This site on a bacterial NifU C-terminal domain-containing protein, from the NIF iron-sulfur cluster assembly system, posed a problem of mixed chemistry. Its largely helical surface set hydrophobic side chains beside arginines and glutamates, so an antibody Fv had to cover the former without stranding the charges of the latter.

Target: MTKSPIQSEVERVLDAMRPVIQEDGGDIELVSVDEAGNVKIRFQGACVSCPSRAMTLQSLIERNLREYVPGFASVTAEEA

Starting Fv: VH: QVQLQQSGPELVRPGASVKMSCKASGYTFTYEVIHWVKQRPGQALEWIGMIITDTGSATLNQKFRGKATLNVDKSSNTAYMQLSSLTSEDSAVYYCARIYNGKSYWGQGTTLTVSS VL: DIQMTQSPASLSASVGETVTITCRASENVNFFLTWYQQKQGKSPQLLVYNADSLAEGVPSRFSGSGSGTQFSLKINSLQPEDFGGYFCQHSLGEPLTFGGGTKLEVK

The predicted pose of the binder on its target:
């Protein structure tokens, strides 16, 4: 598996946030990270059925990626 | 180069309100998160809240709800914080800050003195 | 709210010594922990983010470590410019609380 430095940092952030997401009965999966720094994620479980909580979690993820992961451009969520 | 320039010092009476500014300049102003931080003399920093400059969406520390109001004027690249019902406990230096790509950009601070 | 407890509050050391400052979170913050330096009368400056990543331009004598609830900032071979204030902050979720700070003074 070939990983870019940005993909490794994104994975690290998402893995660290999974316990917070799992407290709500959900989970998160990394779908892709492209060369421009665009990140796709997918929420699972209770996060799929609670859009306002998913938006709050995505905002927390986006802030940490934008502030502390060089090369980050955007994060979007796909449907599970 | 990103710079944050804050408005000058304020001397106000208890019970008044004050509005301070944080003007951003740089080459890539499209989506910013501006943090506001309070520091009383010789004390630790307190996070007041943050605002997204693109949408104007603000998140406040619950401790500052009813005290602080965050706003942004996108056309001038300026974030604002209003503090209301001032008391001596509000006397502090207030910073605005942006963190981006593992770098921090801080304003020089605005000193607020609340005195009768 | 997650509270950050920083120790020691004050530390005296000589140029050339190695010092360690600690930060303890009341809840698991994983690696979402940031260290700042603040010299008297100046704005804070980022030293370490994500627990152990050095900010650009920060000398390699600084290092961060830890995860979960216990974190350390180590400064090897202190230089005259290293004396001042140090504080941690978590960034896991709002509010983004700061530690109480450590004042590093020359002995």
């Amino acid at each position: 598996m070939t990983k870019s430095p940005i993909q490794s940092e994104v994975e690290r952030v998402l893995d660290a946030m999974r316990p917070v997401i799992q407290e709500d009965g959900g989970d998160i999966e990394l779908v892709s990270v492209d060369e421009a720094g665009n990140v796709k994620i997918r929420f699972q479980g209770a996060c799929v059925s609670c859009p306002s909580r998913a938006m709050t979690l995505q905002s927390l993820i986006e802030r940490n990626l934008r502030e502390y992961v060089p090369g980050f451009a955007s994060v979007t969520a796909e449907e599970a | 180069q990103v710079q944050l320039q804050q408005s000058g010092p304020e001397l106000v009476r208890p019970g008044a309100s004050v509005k301070m500014s944080c003007k951003a300049s740089g080459y890539t102003f499209t989506y910013e998160v501006i943090h506001w931080v309070k520091q009383r003399p010789g004390q630790a920093l307190e996070w007041i809240g943050m605002i997204i400059t693109d949408t104007g969406s603000a998140t406040l520390n619950q401790k500052f709800r009813g005290k602080a109001t965050l706003n942004v004027d996108k056309s001038s690249n300026t974030a604002y914080m209003q503090l209301s019902s001032l008391t001596s406990e509000d006397s502090a230096v207030y910073y605005c800050a942006r963190i981006y790509n593992g770098k921090s950009y801080w304003g020089q601070g605005t000193t607020l003195t609340v005195s009768s | 709210d997650i509270q950050m407890t920083q120790s020691p509050a004050s530390l005296s050391a000589s140029v050339g010594e190695t010092v360690t400052i600690t930060c303890r979170a009341s809840e698991n913050v994983n690696f979402f922990l940031t260290w700042y330096q603040q010299k008297q009368g100046k704005s804070p400056q980022l030293l370490v983010y994500n627990a152990d990543s050095l900010a650009e331009g920060v000398p390699s004598r600084f290092s961060g470590s830890g995860s979960g609830t216990q974190f350390s900032l180590k400064i090897n071979s202190l230089q005259p410019e290293d004396f001042g204030g140090y504080f941690c902050q978590h960034s896991l979720g709002e509010p983004l609380t700061f530690g109480g700070g450590t004042k590093l003074e020359v002995k």

All structures and binding effects here were computed from a model of the interface, not measured. Numbering is sequential along each chain.

## Variant 1

Heavy-chain Tyr100 to Ile came with heavy-chain Gly102 to Tyr. Tyr100 had rested on target Arg66, and Gly102 had hydrogen-bonded to target Glu67, backbone to backbone. For predicted binding, this was a large step backward from the starting design. No reliable pose emerged, perhaps because the tightly apposed loop lacked room for a ring at 102.

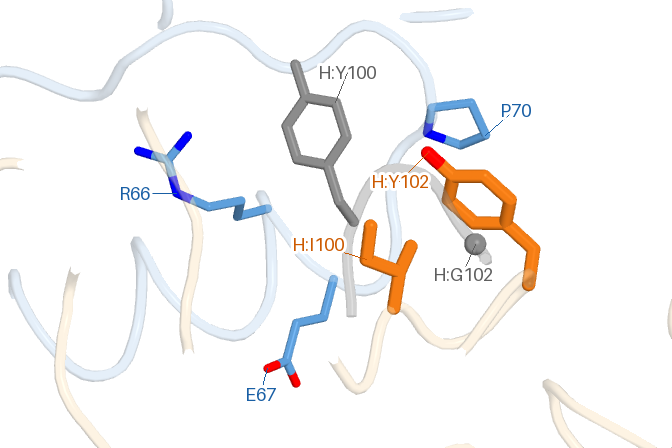
Heavy-chain Gly102 to Tyr and Tyr100 to Ile near target Arg66, Glu67 and Pro70, with old side chains gray, new ones orange and the target blue. Each close-up shows one of several predicted models, with close polar atoms joined by dashes; the text goes by what most predictions agree on, which may be fewer bonds.

## Variant 2

The light-chain edits were Tyr49 to Ser and Ser91 to Arg. Tyr49 had covered target Tyr68, while the Ser91 backbone bonded to target Arg63 and Asn64. The modelled association was weaker than in the current lead. Ser49 lost contact, and Arg91 paired with target Glu67 but sat near Arg63, where repulsion may have offset the salt bridge.

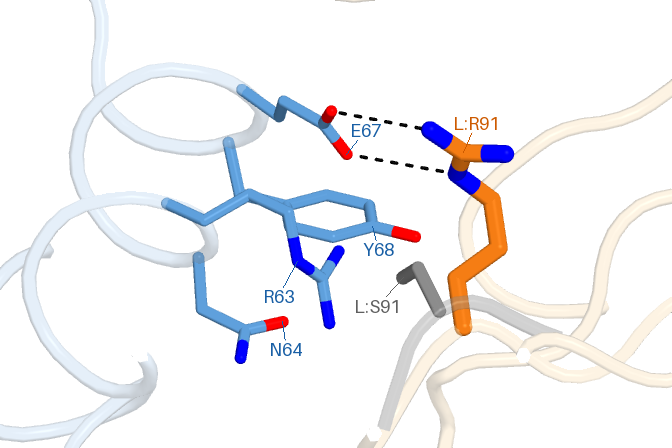
Light-chain Ser91 to Arg beside target Arg63, Asn64, Glu67 and Tyr68.

## Variant 3

Heavy-chain Tyr100 to Lys removed the ring on target Arg66, and light-chain Thr34 to Trp enlarged a residue grazing target Tyr68. The model expected binding to fall sharply. It found no dependable pose; lysine near arginine and an oversized tryptophan were both plausible causes.

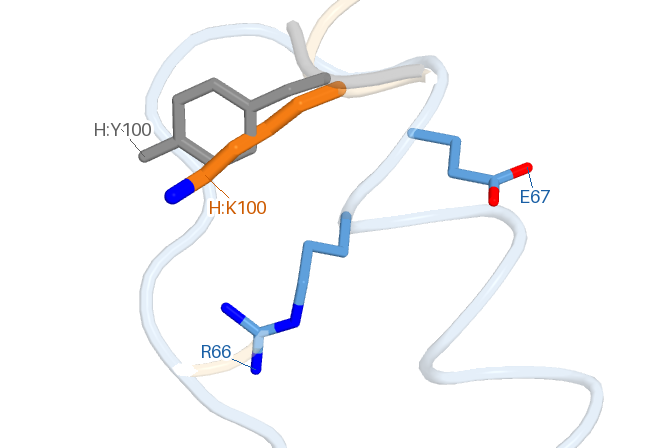
Heavy-chain Tyr100 to Lys, overlaid on the earlier pose, with target Arg66 and Glu67.

## Variant 4

Heavy-chain Tyr31 to Asp replaced another ring on target Arg66, alongside heavy-chain Ser104 to Thr, which was off the interface. In computed binding, this was a major setback. Asp31 formed a salt bridge and a backbone hydrogen bond with Arg66, but heavy-chain Asn101 lost its backbone bond there and light-chain Leu96 left target Arg63. The new charge pair apparently did not compensate.

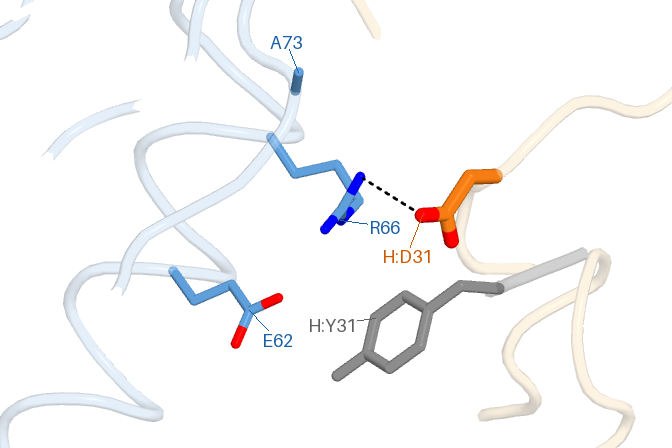
Heavy-chain Tyr31 to Asp with target Glu62, Arg66 and Ala73.

## Variant 5

Heavy-chain Gly102 to Asp altered the backbone partner of target Glu67, while light-chain Asp52 to Ser changed a residue without steady contact. Predicted binding was far weaker than in the current lead. The pose became uncertain, possibly because a carboxylate at 102 brought bulk and like charge toward Glu67.

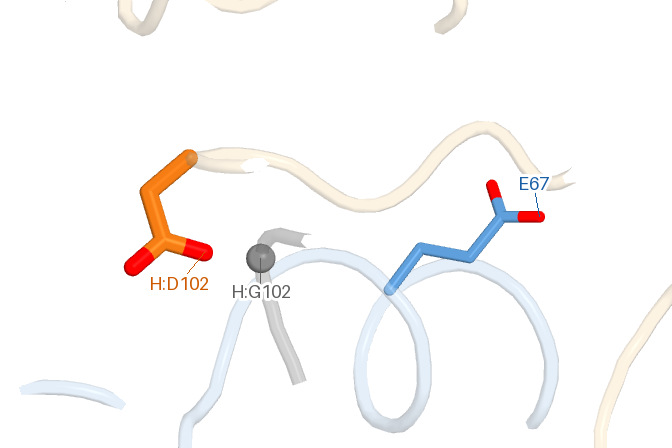
Heavy-chain Gly102 to Asp beside target Glu67.

## Variant 6

This variant combined heavy-chain Tyr31 to Asp and Val33 to Tyr with light-chain Asn30 to Gly and Gly93 to Ile. On the target, Tyr31 had touched Arg66 and Asn30 Ala16; Val33 had only brushed Glu67, and Gly93 Leu60 and Arg63. The model expected binding to rise, and this became the current lead.

Tyr33 now lay across Arg63, Arg66 and Glu67, and Ile93 met Leu60. Asp31 made a backbone bond to Arg66, Gly30 lost contact, and light-chain Leu92 gained contacts with target Met17 and Arg63. Filling underused space probably helped, although no edit was isolated.

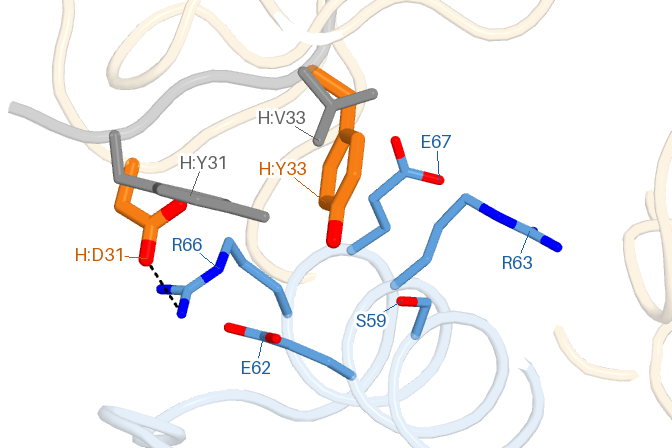
Heavy-chain Val33 to Tyr and Tyr31 to Asp with target Ser59, Glu62, Arg63, Arg66 and Glu67.

## Variant 7

Heavy-chain Ile52 to Asp, at a noncontacting position, accompanied light-chain Ser91 to Thr, whose serine had bonded to target Arg63 and Asn64. Predicted binding improved, and both edits were carried forward. Asp52 stayed clear of the target. Thr91 kept the Arg63 bond and traded Asn64 for packing against target Tyr68, which light-chain Thr34 also engaged. An extra methyl group may have suited that aromatic surface.

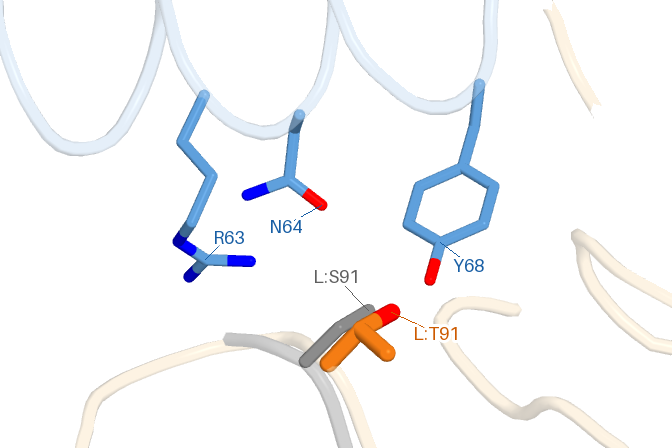
Light-chain Ser91 to Thr with target Arg63, Asn64 and Tyr68.

## Variant 8

Heavy-chain Gly102 to Asn was paired with light-chain Phe32 to Ile. The glycine had bonded to target Glu67, and the phenylalanine had spanned target Val13, Ala16, Met17 and Asn64. The modelled interaction was much weaker than the current lead's. Asn102 preserved the backbone bond, but Ile32 reached only Val13 and Ala16, suggesting that this patch needed a broad ring.

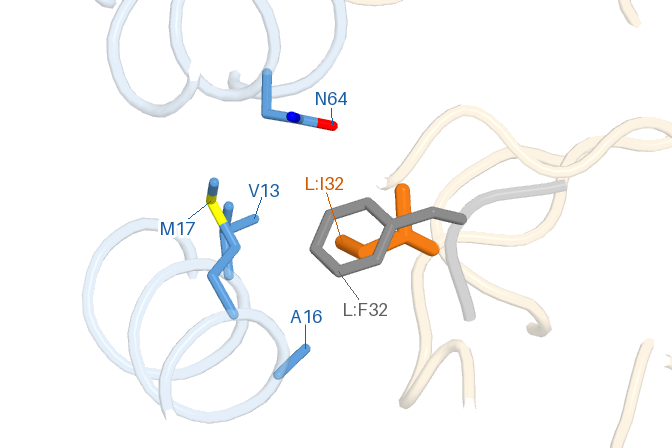
Light-chain Phe32 to Ile against target Val13, Ala16, Met17 and Asn64.

## Variant 9

Heavy-chain Thr55 to Ser lay outside the interface, while light-chain Ile93 to Gly removed the side chain on target Leu60. Binding was expected to fall. Gly93 scarcely reached Leu60, and light-chain Leu92 lost its backbone bond to target Arg63. Despite new polar contacts elsewhere, the result argued for hydrophobic bulk at 93.

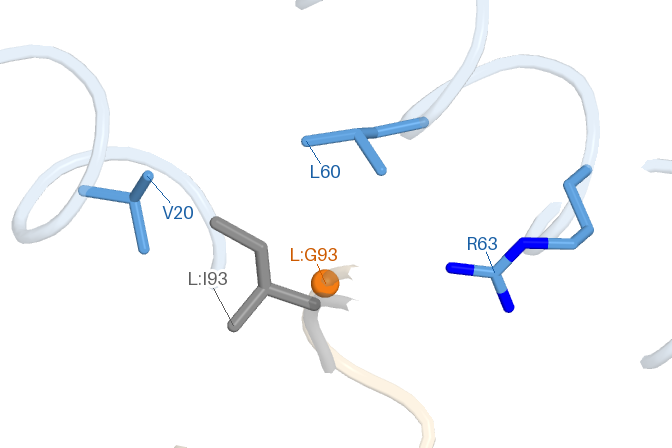
Light-chain Ile93 to Gly near target Val20, Leu60 and Arg63.

## Variant 10

Heavy-chain Tyr33 to Val joined light-chain Thr34 to Gly, Tyr49 to Lys and Leu92 to His. On the target, Tyr33 had contacted Arg63, Thr34 and Tyr49 Tyr68, and Leu92 Val20 and Arg63. For computed binding, this was a long step backward. Lys49 still engaged Tyr68, but Val33 and Gly34 offered little contact, and His92 exchanged Val20 for Leu60. The packing losses probably added up.

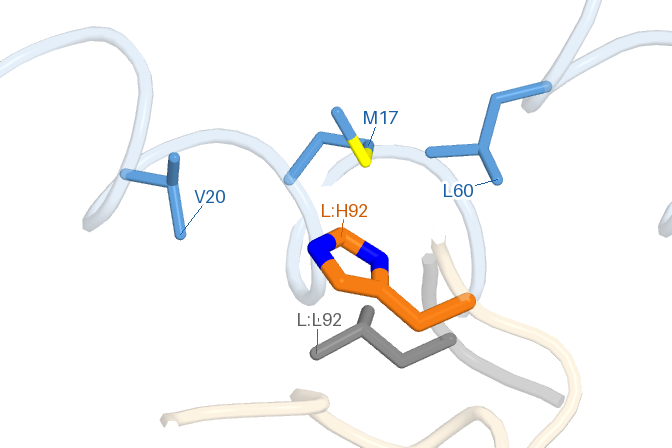
Light-chain Leu92 to His with target Met17, Val20 and Leu60.

## Variant 11

Heavy-chain Tyr33 to Asp took the ring off target Arg63, and light-chain Leu92 to Ile reshaped the contact with target Val20. Predicted binding was about as strong as in the current lead, which was retained. The pose shifted: Asp33 only grazed Arg63, Ile92 kept Val20 but lost its backbone bond, and heavy-chain Tyr100 moved onto Arg63, perhaps standing in for the missing ring.

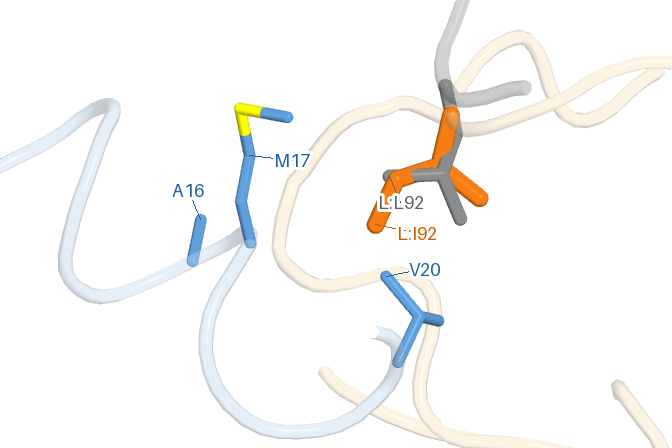
Light-chain Leu92 to Ile with target Ala16, Met17 and Val20.

## Variant 12

Heavy-chain Tyr33 to Arg and light-chain Phe32 to Asp replaced the rings on target Arg63 and the target's Val13, Ala16 and Met17 patch, respectively. The model expected binding to drop steeply. No credible pose remained, plausibly because arginine would face arginine and aspartate a hydrophobic surface.

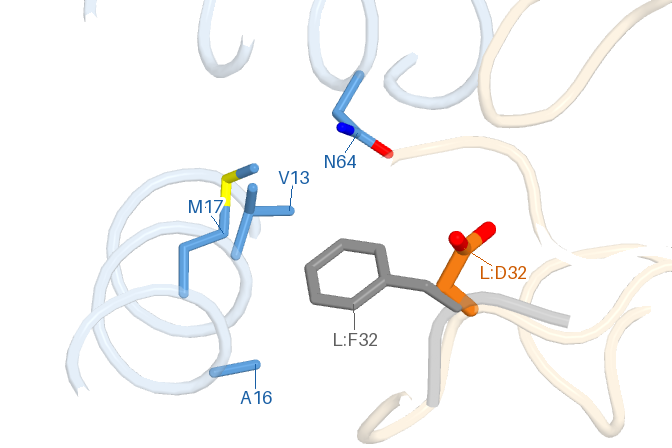
Light-chain Phe32 to Asp, overlaid on the earlier pose, with target Val13, Ala16, Met17 and Asn64.

## Variant 13

The light-chain edits were Phe31 to Glu and Glu94 to Tyr. Phe31 had covered target Arg12, Val13 and Ala16, and Glu94 had paired with target Arg63. In predicted binding, the variant lost ground. Glu31 salt-bridged to Arg12, while Tyr94 bonded to target Ser59 and leaned on Leu60 and Arg63. These gains seemingly fell short of the original packing and charge pair.

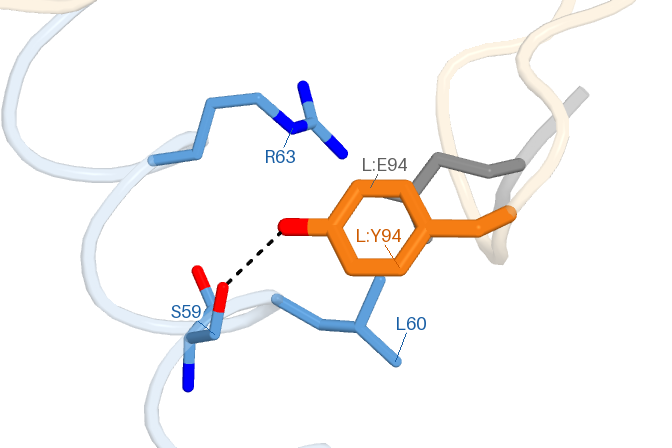
Light-chain Glu94 to Tyr with target Ser59, Leu60 and Arg63.

## Variant 14

Light-chain Thr34 to Ile and Asp52 to Tyr changed residues that packed against target Tyr68 and skimmed target Arg12, respectively. Computed binding was far weaker than in the current lead. Both contacts persisted and explained little, but heavy-chain Asp31, Tyr100 and Asn101 all lost contacts with target Arg66, hinting at an indirect disturbance.

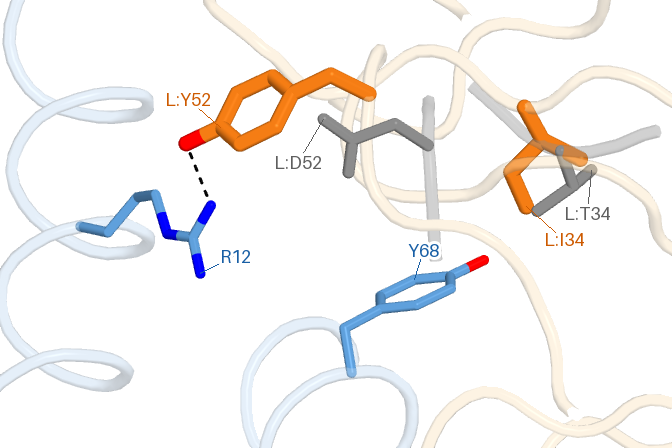
Light-chain Thr34 to Ile and Asp52 to Tyr with target Arg12 and Tyr68.

## Variant 15

Heavy-chain Glu32 to Pro, Tyr33 to Met and Tyr100 to His came with light-chain Leu96 to Phe. Glu32 had grazed target Arg66 and Tyr100 had packed against it, while Tyr33 and Leu96 touched target Arg63. Binding was expected to fall heavily. Without a trustworthy pose, the cause could not be assigned.

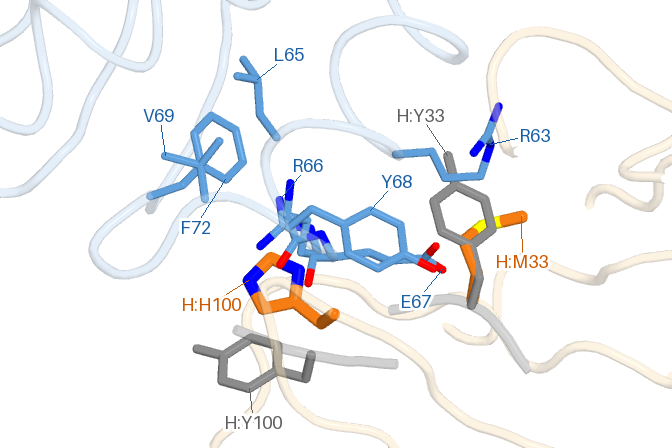
Heavy-chain Tyr100 to His and Tyr33 to Met, overlaid on the earlier pose, with target Arg63, Leu65 through Val69, and Phe72.

## Variant 16

The heavy-chain edits were Asn101 to Asp and Ser104 to Thr. Asn101 had bonded to the backbones of target Arg66, Glu67 and Gly71 and touched Pro70; Ser104 had made no steady contact. Predicted binding improved over the current lead, and both edits were kept. Asp101 retained only Glu67 and Pro70, and Thr104 remained uninvolved. Heavy-chain Tyr100 moved from Arg66 to Pro70, and heavy-chain Tyr33 regained Glu67. The contacts did not clearly explain the gain.

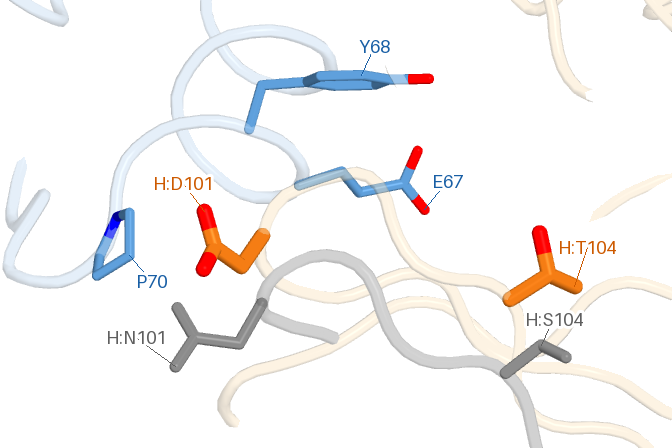
Heavy-chain Asn101 to Asp and Ser104 to Thr with target Glu67, Tyr68 and Pro70, the old binder overlaid on the new pose.

## The resulting design

Variant 16 was the best overall, with a confidently modelled interface and predicted binding far above the start. It had acquired heavy-chain Asp31, Tyr33, Asp52, Asp101 and Thr104, and light-chain Gly30, Thr91 and Ile93.

Final Fv: VH: QVQLQQSGPELVRPGASVKMSCKASGYTFTDEYIHWVKQRPGQALEWIGMIDTDTGSATLNQKFRGKATLNVDKSSNTAYMQLSSLTSEDSAVYYCARIYDGKTYWGQGTTLTVSS VL: DIQMTQSPASLSASVGETVTITCRASENVGFFLTWYQQKQGKSPQLLVYNADSLAEGVPSRFSGSGSGTQFSLKINSLQPEDFGGYFCQHTLIEPLTFGGGTKLEVK

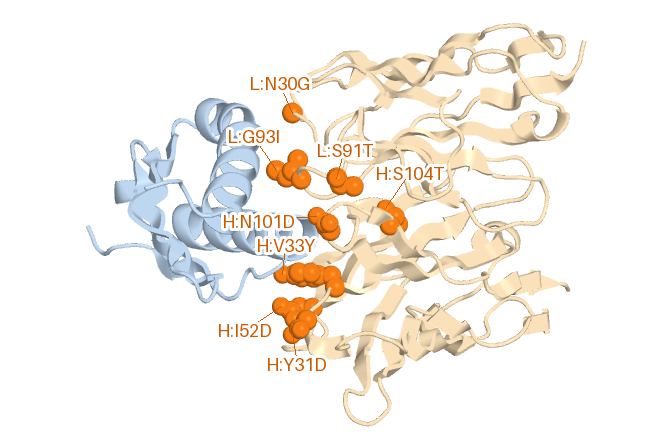
The final complex, with the target pale blue, the binder pale orange and side chains differing from the start as orange spheres.

The predictions favored hydrophobic coverage from the light chain: aromatic Phe31 and Phe32 over target Val13, Ala16, Met17 and Tyr68, an aliphatic residue at 92 on Val20, and Ile93 on Leu60. Light-chain Thr91 suited the space between target Arg63 and Tyr68, and Glu94 supplied Arg63's counter-charge. In the heavy chain, they favored His35 and the backbones of Asp101 and Gly102 bonding to target Glu67, Tyr100 on Pro70, and Tyr33 across the two arginines, although one variant with Asp33 held level in a shifted pose.

They disfavored positive charge near target Arg63 and Arg66, and charged replacements for the light-chain phenylalanines. Every variant altering heavy-chain Tyr100 or Gly102, or light-chain Thr34, also fared much worse. Because edits always came in groups, these preferences remained inferences, but a new salt bridge was no guarantee of better predicted binding.